# Reshaping a minibinder against shikimate kinase

We began with a helical minibinder of 78 residues that had no settled position on its target, shikimate kinase from Bacillota. Every structure and outcome here was computed, and none was measured at the bench.

The target: MKKENIVLIGMPGVGKSTIGVVLAKVLGYEFIDADLLIQKAEGKLLREIIEEKGTDGFIEVENRVNSQIRTTHSVIATGGSVVYGKEAMEHLGSIGTIVYLKQNLKPLERRLRNIKGRGVVLKPGQTLAGLYKERVVLYEKYADIIVDEYKLNVEQTLDAVLQALKEKNGTEKAEDE

The starting binder: MKYYRFKDAKDLLIKLIEQIVLEDGGISEEFVEKYKKKFEKVDFSSYKELLKAIEEFSEEFDAEFDDYDEEFEEEEEQ

Backbone model:
């Protein structure tokens, strides 16, 4: 594979990190959680960063930290707001294949019913539906691969990601040979 | 730049659960402790055991927020 990393993007929820860990194990890759890198770089929890700098300030930190990731043979799980950072997304796309783990709004609303307890950051007056509409445009813009999780369990989602990566790798391998 | 490199998926999953869920609230401390203990028992040298543990976590995590499994099955967008 010419691009040696796999980058997972998508709305917040249980999936990017759990799928990412298993995907990394299956491929023999390392696993990187970009949100943990942000916490390490700032010496603070994500919540503390948001409290001090606001959501826009957090997005600036997220953009910078993700732009500085240098690695190979890694699955990189990103935060849901990484797509607001143009520099981060350009860098991640240059070092890896960007995979959008897509879920429809209705299942997400059920999973995120307790938004305060889930740590989903909403701007004043913003609904989850509004956030979804805004972000889906960006996820689809940056994605190299879209995997629809609708009615898939973890194993089925993993298989779909692996199949999509195999198809993309086959195309790139034919070009190189 | 310094990356956190986990040696196994169990360590990563436990740390992600502790950091993300507890800091954001909404998931009981009892739920977190239950899964922290469960993952300590999982043999992460086995791909099948790891996948099974993650599927069980995902199902129970979703059920923590639902009274029943809706699937939801209907809801056709046509």
């Amino acid at each position: 594979m010419k691009k040696e990393n796999i980058v997972l993007i998508g709305m917040p929820g249980v999936g990017k990190s759990t799928i990412g860990v298993v995907l990394a194990k299956v491929l023999g890759y390392e696993f990187i959680d970009a949100d943990l890198l942000i916490q390490k770089a700032e010496g603070k929890l994500l919540r503390e960063i948001i409290e001090e700098k606001g959501t826009d300030g957090f997005i600036e930190v997220e953009n910078r930290v993700n732009s500085q990731i240098r690695t190979t043979h890694s699955v990189i799980a990103t935060g849901g707001s990484v797509v607001y950072g143009k520099e981060a997304m350009e860098h991640l796309g240059s070092i890896g294949t960007i995979v959008y783990l897509k879920q429809n709004l209705k299942p997400l609303e059920r999973r995120l019913r307790n938004i305060k307890g889930r740590g989903v950051v909403l701007k004043p007056g913003q609904t989850l539906a509004g956030l979804y509409k805004e972000r889906v445009v960006l996820y689809e813009k940056y994605a190299d691969i879209i995997v629809d999780e609708y009615k898939l369990n973890v194993e089925q989602t993993l298989d779909a990601v692996l199949q999509a990566l195999k198809e993309k790798n086959g195309t790139e391998k034919a070009e190189d040979e | 730049m310094k990356y956190y490199r986990f040696k196994d998926a169990k360590d990563l999953l436990i740390k992600l659960i502790e950091q993300i869920v507890l800091e954001d609230g909404g998931i009981s401390e009892e739920f977190v402790e239950k899964y922290k203990k469960k993952f300590e028992k999982v043999d992460f040298s086995s791909y099948k055991e790891l996948l099974k543990a993650i599927e069980e976590f995902s199902e129970e995590f979703d059920a923590e927020f639902d009274d029943y499994d809706e699937e939801f099955e209907e809801e056709e967008e046509q």

Each mutant was built from the best design so far and compared with it. All replacements were in the binder.

## Q19G, D62N, F65W and E75K

Predicted binding was about unchanged after Q19G in the first helix and D62N, F65W and E75K in the third. Neither version could be placed reliably, so there were no contacts to interpret. The starting design stayed.

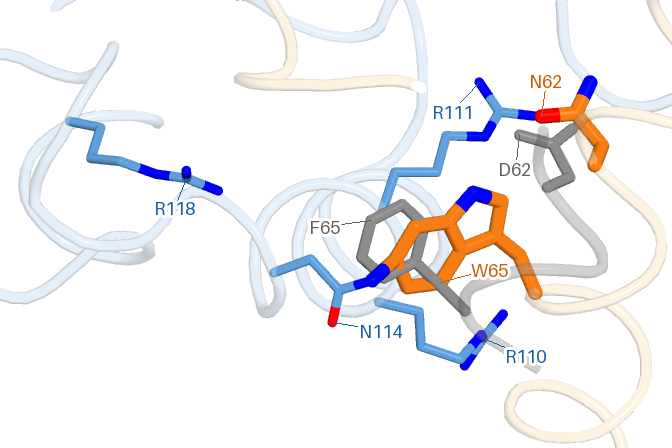
F65W and D62N with target R110, R111, N114 and R118; old side chains are gray, new ones orange and target residues blue. The close-ups each come from a single predicted structure, whose polar contacts are dashed; the text follows the consensus of the predictions, so the two can differ.

## L13M and D66P

In the L13M, D66P mutant, modelled binding was about as strong as at the start. Proline generally strains a helix, but with the binder still unplaced, we could not judge its effect. Neither replacement was kept.

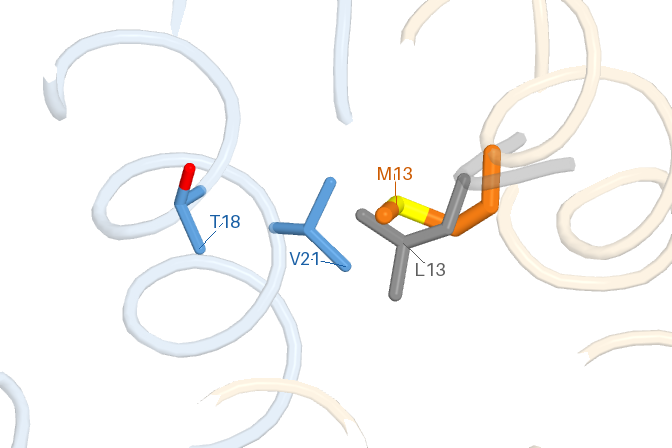
L13M with target T18 and V21.

## E71H and E73K

E71H and E73K produced roughly equivalent predicted binding. They removed negative charge from the acidic end of the third helix, but neither new side chain found a lasting partner on the target. Both were set aside.

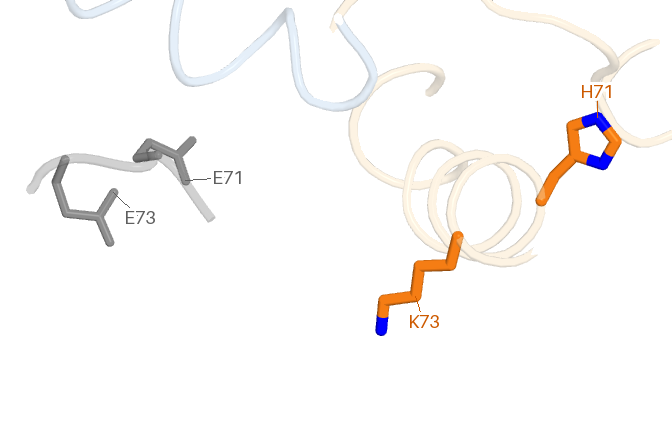
E71H and E73K, with the old binder laid onto the new pose and no target residue close enough to draw.

## Y3V and E70W

Y3V and E70W were expected to leave the binder holding less tightly, and were dropped. The first helix lost an aromatic ring and the third gained one, but without a dependable pose the decline went unexplained.

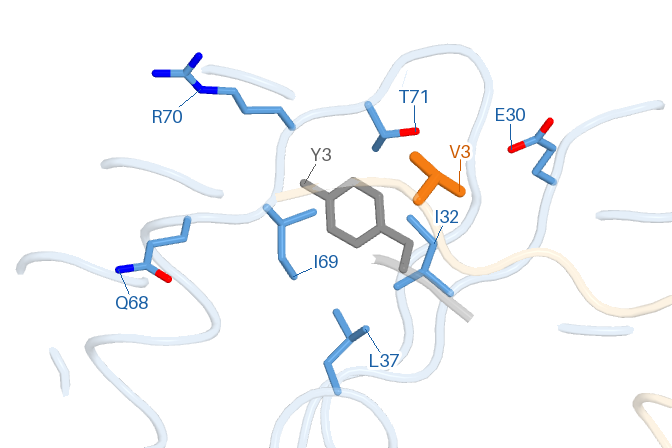
Y3V with target E30, I32, L37 and I69.

## A9L, Q19N, E55D and S58H

Predicted binding improved after A9L, Q19N, E55D and S58H, and all four were carried forward. Now we had an interface to read. In the first helix, L9 rested against target V21 and K25, while N19 only grazed target L36 and Q39. In the third, D55 hydrogen-bonded to the backbone of target V154, and H58 lay against target V14, T18 and V154, hydrogen-bonding to the threonine.

Leucine offers more nonpolar surface than alanine, and histidine can both pack and hydrogen-bond. Together the replacements plausibly anchored both helices, though none was tested alone.

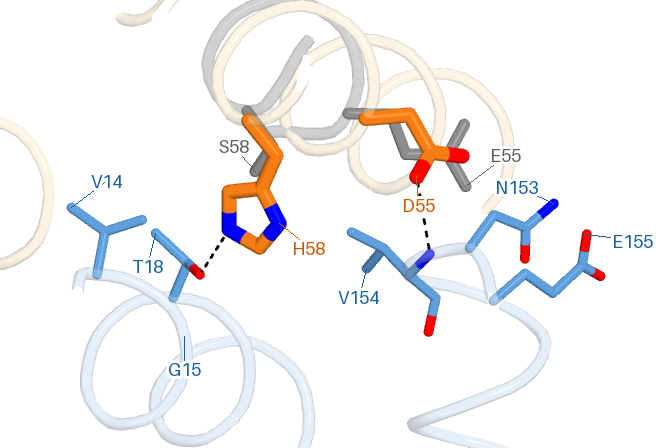
E55D and S58H with target V14, T18 and V154.

## R5Q, L13M and G25P

In the R5Q, L13M, G25P mutant, computed binding was stronger than in the best design so far, and it took over. Binder L13 had touched target T18; the longer, flexible methionine also reached V21. Position 5 gave up a salt bridge to target E30, and loop position 25 made no stable contact either way. Elsewhere, binder E23 gained a hydrogen bond to the backbone of target L46.

Methionine may have helped only once the binder was seated, since L13M had brought no gain earlier, but its companions differed too.

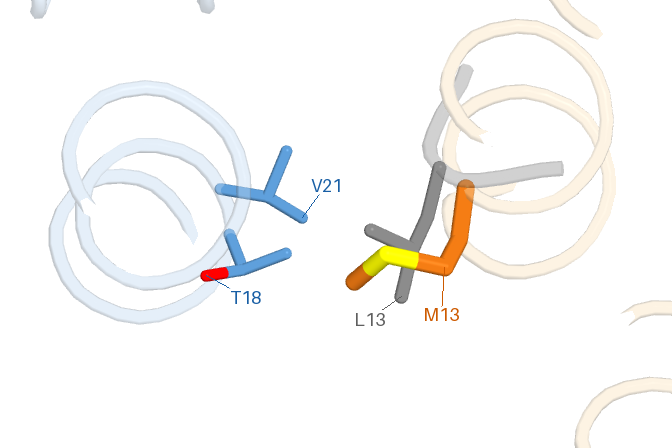
L13M with target T18 and V21.

## F65V and D66E

F65V and D66E produced looser predicted binding and were discarded. Binder F65 had spanned target R111 and R118, whereas the smaller valine reached only R111. Binder E66 kept the negative charge but lost aspartate's salt bridge to target R110. Either loss could have mattered, as could the hydrogen bonds lost by binder E23.

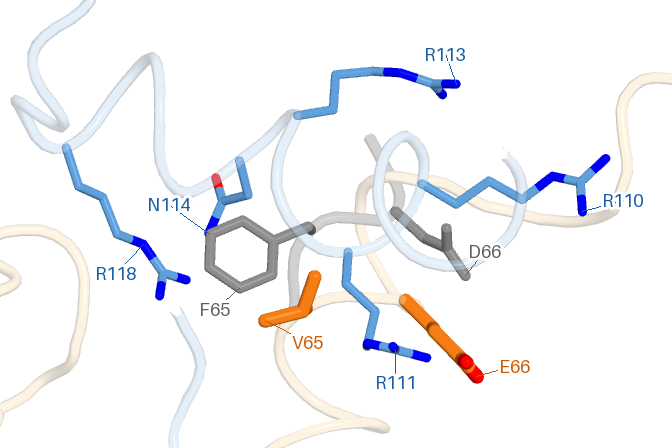
F65V and D66E with target R110, R111 and R118.

## F6D and I54T

F6D and I54T were predicted to leave the binder holding more tightly, and both were kept. Binder F6 had lacked a regular partner, while D6 formed a salt bridge with target K25. In the third helix, position 54 stayed against target V154 and traded T18 for V22. The pose also shifted, bringing binder Y3 into a backbone hydrogen bond with target G28. The new charge pair was an appealing explanation, but could not be separated from the rest.

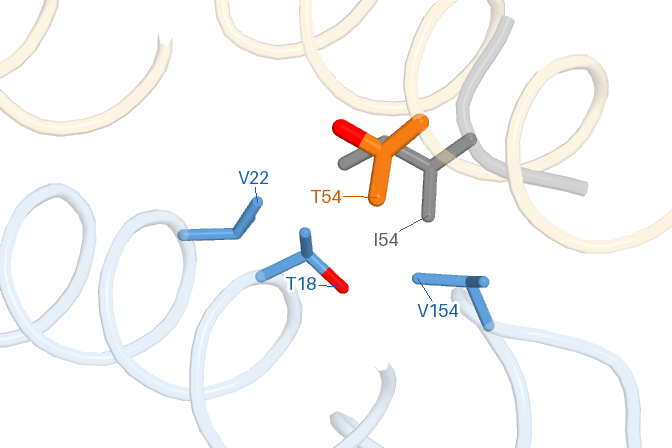
I54T with target T18, V22 and V154.

## L9Q and L51F

Modelled binding fell after L9Q and L51F, so both leucines stayed. Polar Q9 hydrogen-bonded to target K25 but lost the nonpolar contact with V21. Bulkier F51 left target V154 and reached V22, V26 and L158, while binder Y3 lost its backbone bond. Touching more of the target evidently did not guarantee a better fit.

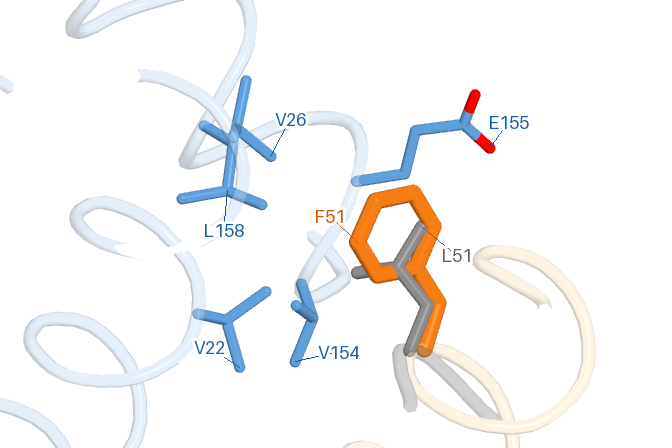
L51F with target V22, V26, V154 and L158.

## Y3F, Y4W, L22I and E73S

In the Y3F, Y4W, L22I, E73S mutant, predicted binding was weaker, and nothing was retained. The binder's tyrosines had packed around target G28 and Y29, with Y3 hydrogen-bonding to target H73 and Y4 to target K25. In the shifted pose, neither new ring held on. Losing the hydroxyls may have contributed, but position 22 also lost its contact with target L45. Binder position 73 remained unengaged.

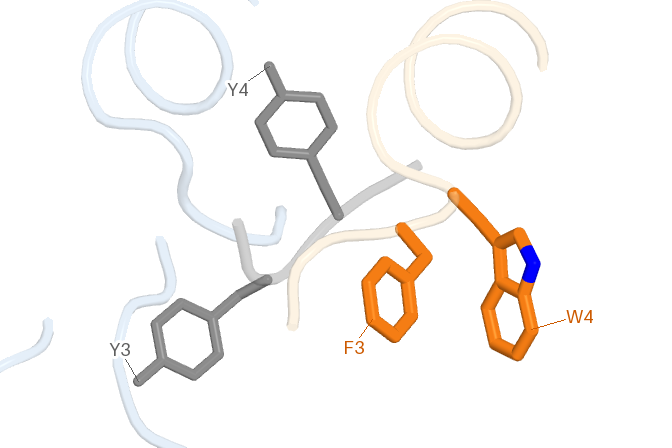
Y3F and Y4W, with the old binder laid onto the new pose and no target residue within drawing range.

## F44H, Y47R, F61M and E73Q

F44H, Y47R, F61M and E73Q produced far looser computed binding and were rejected. The binder no longer had a reliable position. Previously, its F44 backbone had hydrogen-bonded to target K25, Y47 had covered target V22 and V26, and F61 had met target V14. A charged arginine would seem ill suited to those valines, but three aromatic residues changed at once.

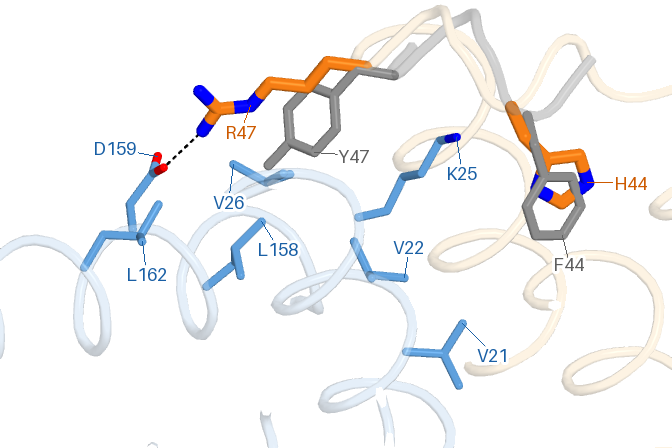
Y47R and F44H with target V22, K25 and V26.

## Y4E, M13Y, E23D and D69Y

Y4E, M13Y, E23D and D69Y were expected to leave the binder holding much less tightly, and none survived. The pose moved, and position 4 lost its hold on target K25, G28 and Y29. The shorter D23 exchanged hydrogen bonds to the backbone of target L46 and R47 for a salt bridge with R47. Binder Y13 still met target T18 and V21, and Y69 found no partner. The new salt bridge apparently could not offset the disruption.

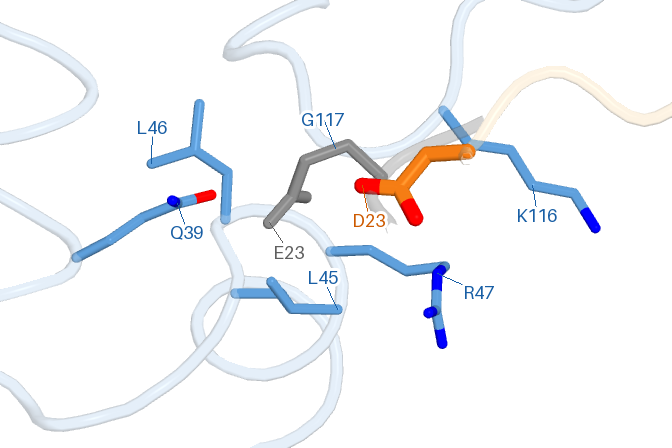
E23D with target L45, L46 and R47.

## L12N and L22N

Predicted binding improved after L12N and L22N, making this the best design so far. These first-helix asparagines kept the leucines' contacts with target F31 and L45, respectively, although a backbone hydrogen bond to target R47 disappeared. Those local contacts did not explain the gain. It may have arisen elsewhere, as binder L16, D69 and F72 picked up target T18, R110 and R113, respectively.

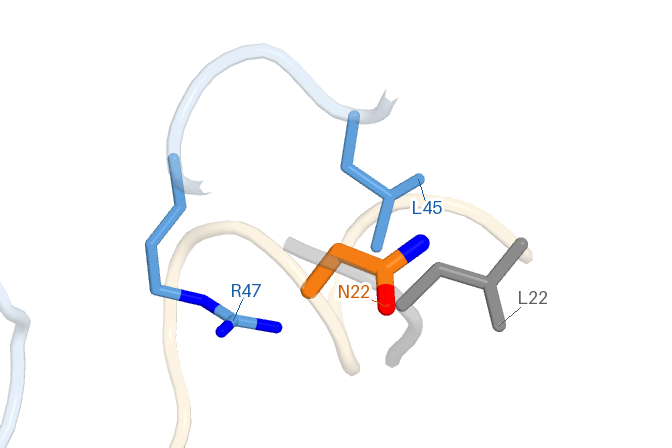
L22N with target L45 and R47.

## Q5H and Y47M

In the Q5H, Y47M mutant, modelled binding was about as strong as before, and the pair was not adopted. Binder H5 kept glutamine's hydrogen bond to the backbone of target Y29 but lost the one to G28. Binder M47 stayed on target V26 and swapped V22 for K25, suggesting that another largely nonpolar side chain could serve here.

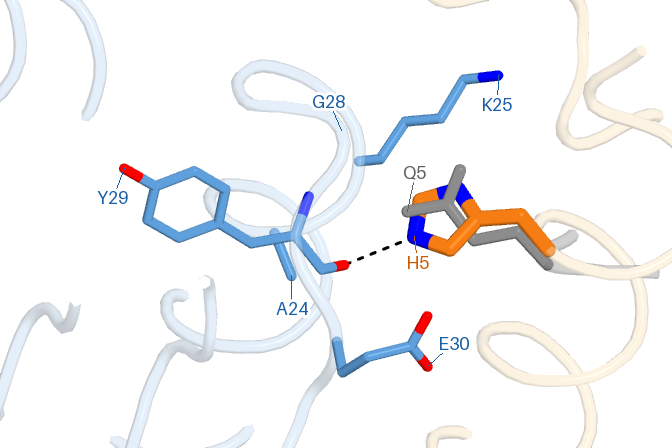
Q5H with target G28 and Y29.

## F61Y, D66E and D69N

F61Y, D66E and D69N produced roughly equivalent predicted binding and were left behind. Binder Y61 kept a ring against target V14 and also reached R111. Neutral N69 lost the salt bridge to target R110. Position 66 was by now disengaged with either acid.

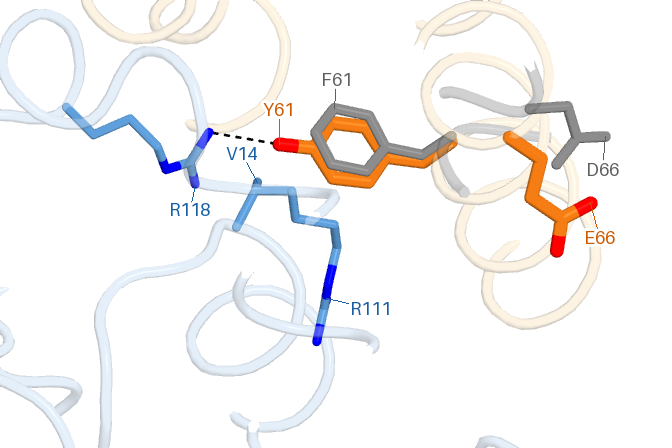
F61Y and D66E with target V14, R111 and R118.

## M13Y, L50Y, F57S and E73F

M13Y, L50Y, F57S and E73F were predicted to leave the binder holding far less tightly, and were dropped. No dependable pose remained. Binder M13, L50 and F57 had together covered target V14, T18, V21, V22 and K25, while E73 had merely brushed target K106. Crowding positions 13 and 50 while removing the ring at 57 plausibly spoiled that fit, though no single cause was isolated.

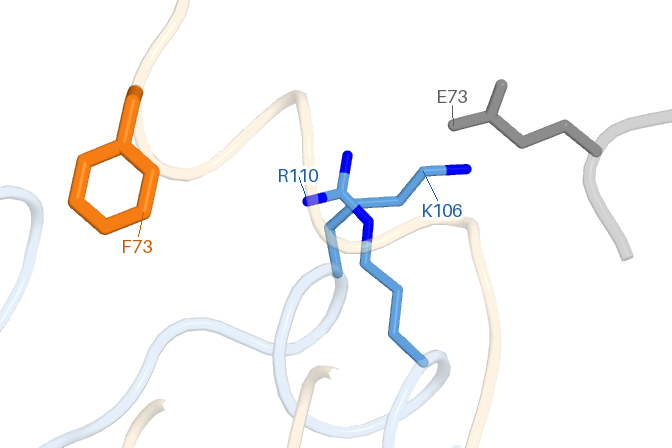
E73F with target K106 and R110, the mutant laid onto the earlier design's pose.

## F61Y and D69N

Computed binding was about unchanged after F61Y and D69N, so the best design so far stood. Binder Y61 again lay on target V14. Position 69 lost its salt bridge to target R110, but binder D66 formed one, perhaps compensating. Yet the same pair with D66E had fared similarly without that bridge, so it seemed dispensable in this setting.

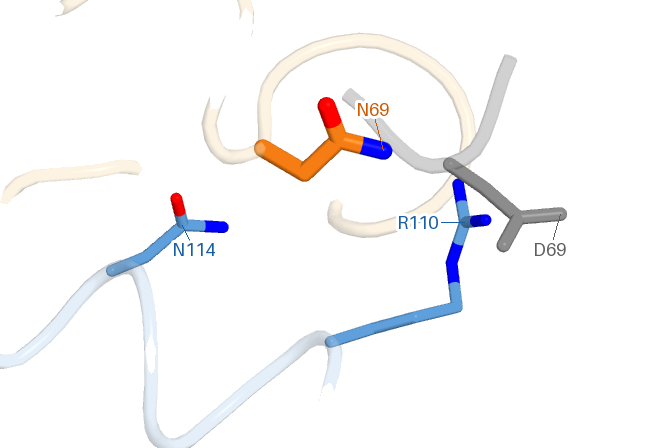
D69N with target R110 and N114, the old binder laid onto the new pose.

## What this target wants from a binder

The best design overall emerged with L12N and L22N, and also carried R5Q, F6D, A9L, L13M, Q19N, G25P, I54T, E55D and S58H. Its predicted binding was far better than at the start, with a confidently modelled interface.

The final binder: MKYYQDKDLKDNMIKLIENIVNEDPGISEEFVEKYKKKFEKVDFSSYKELLKATDEFHEEFDAEFDDYDEEFEEEEEQ

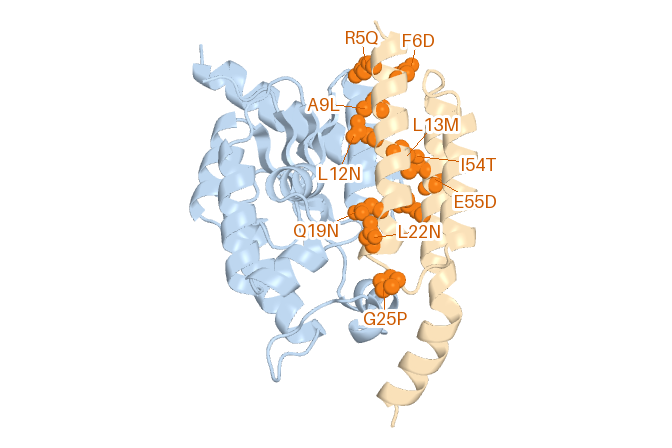
The final complex, with the target pale blue, the binder pale orange and side chains that differ from the start as orange spheres.

The predictions favored two helices covering the target's largely nonpolar stretch from V14 to V26. Binder L9, M13 and L16 supplied nonpolar side chains from one helix, and Y47, L50, F57 and F61 from the other. Beside target V154, they favored binder L51 and T54, with hydrogen-bonding residues at 55 and 58.

Around that core, the favored design met positive target residues with acids: binder D6, D24, D62 and E76 paired with target K25, R118, R111 and K106, respectively. Binder F65 laid a ring against target arginines, while the charge at binder position 69 appeared optional.

The predictions disfavored combinations that put polar or charged residues at binder positions 9, 47 or 57, added bulk at 13, 50 or 51, shrank 65, or replaced the tyrosines at 3 and 4. Each warning came from grouped replacements, but together they favored preserving the nonpolar core and matching charges around its rim.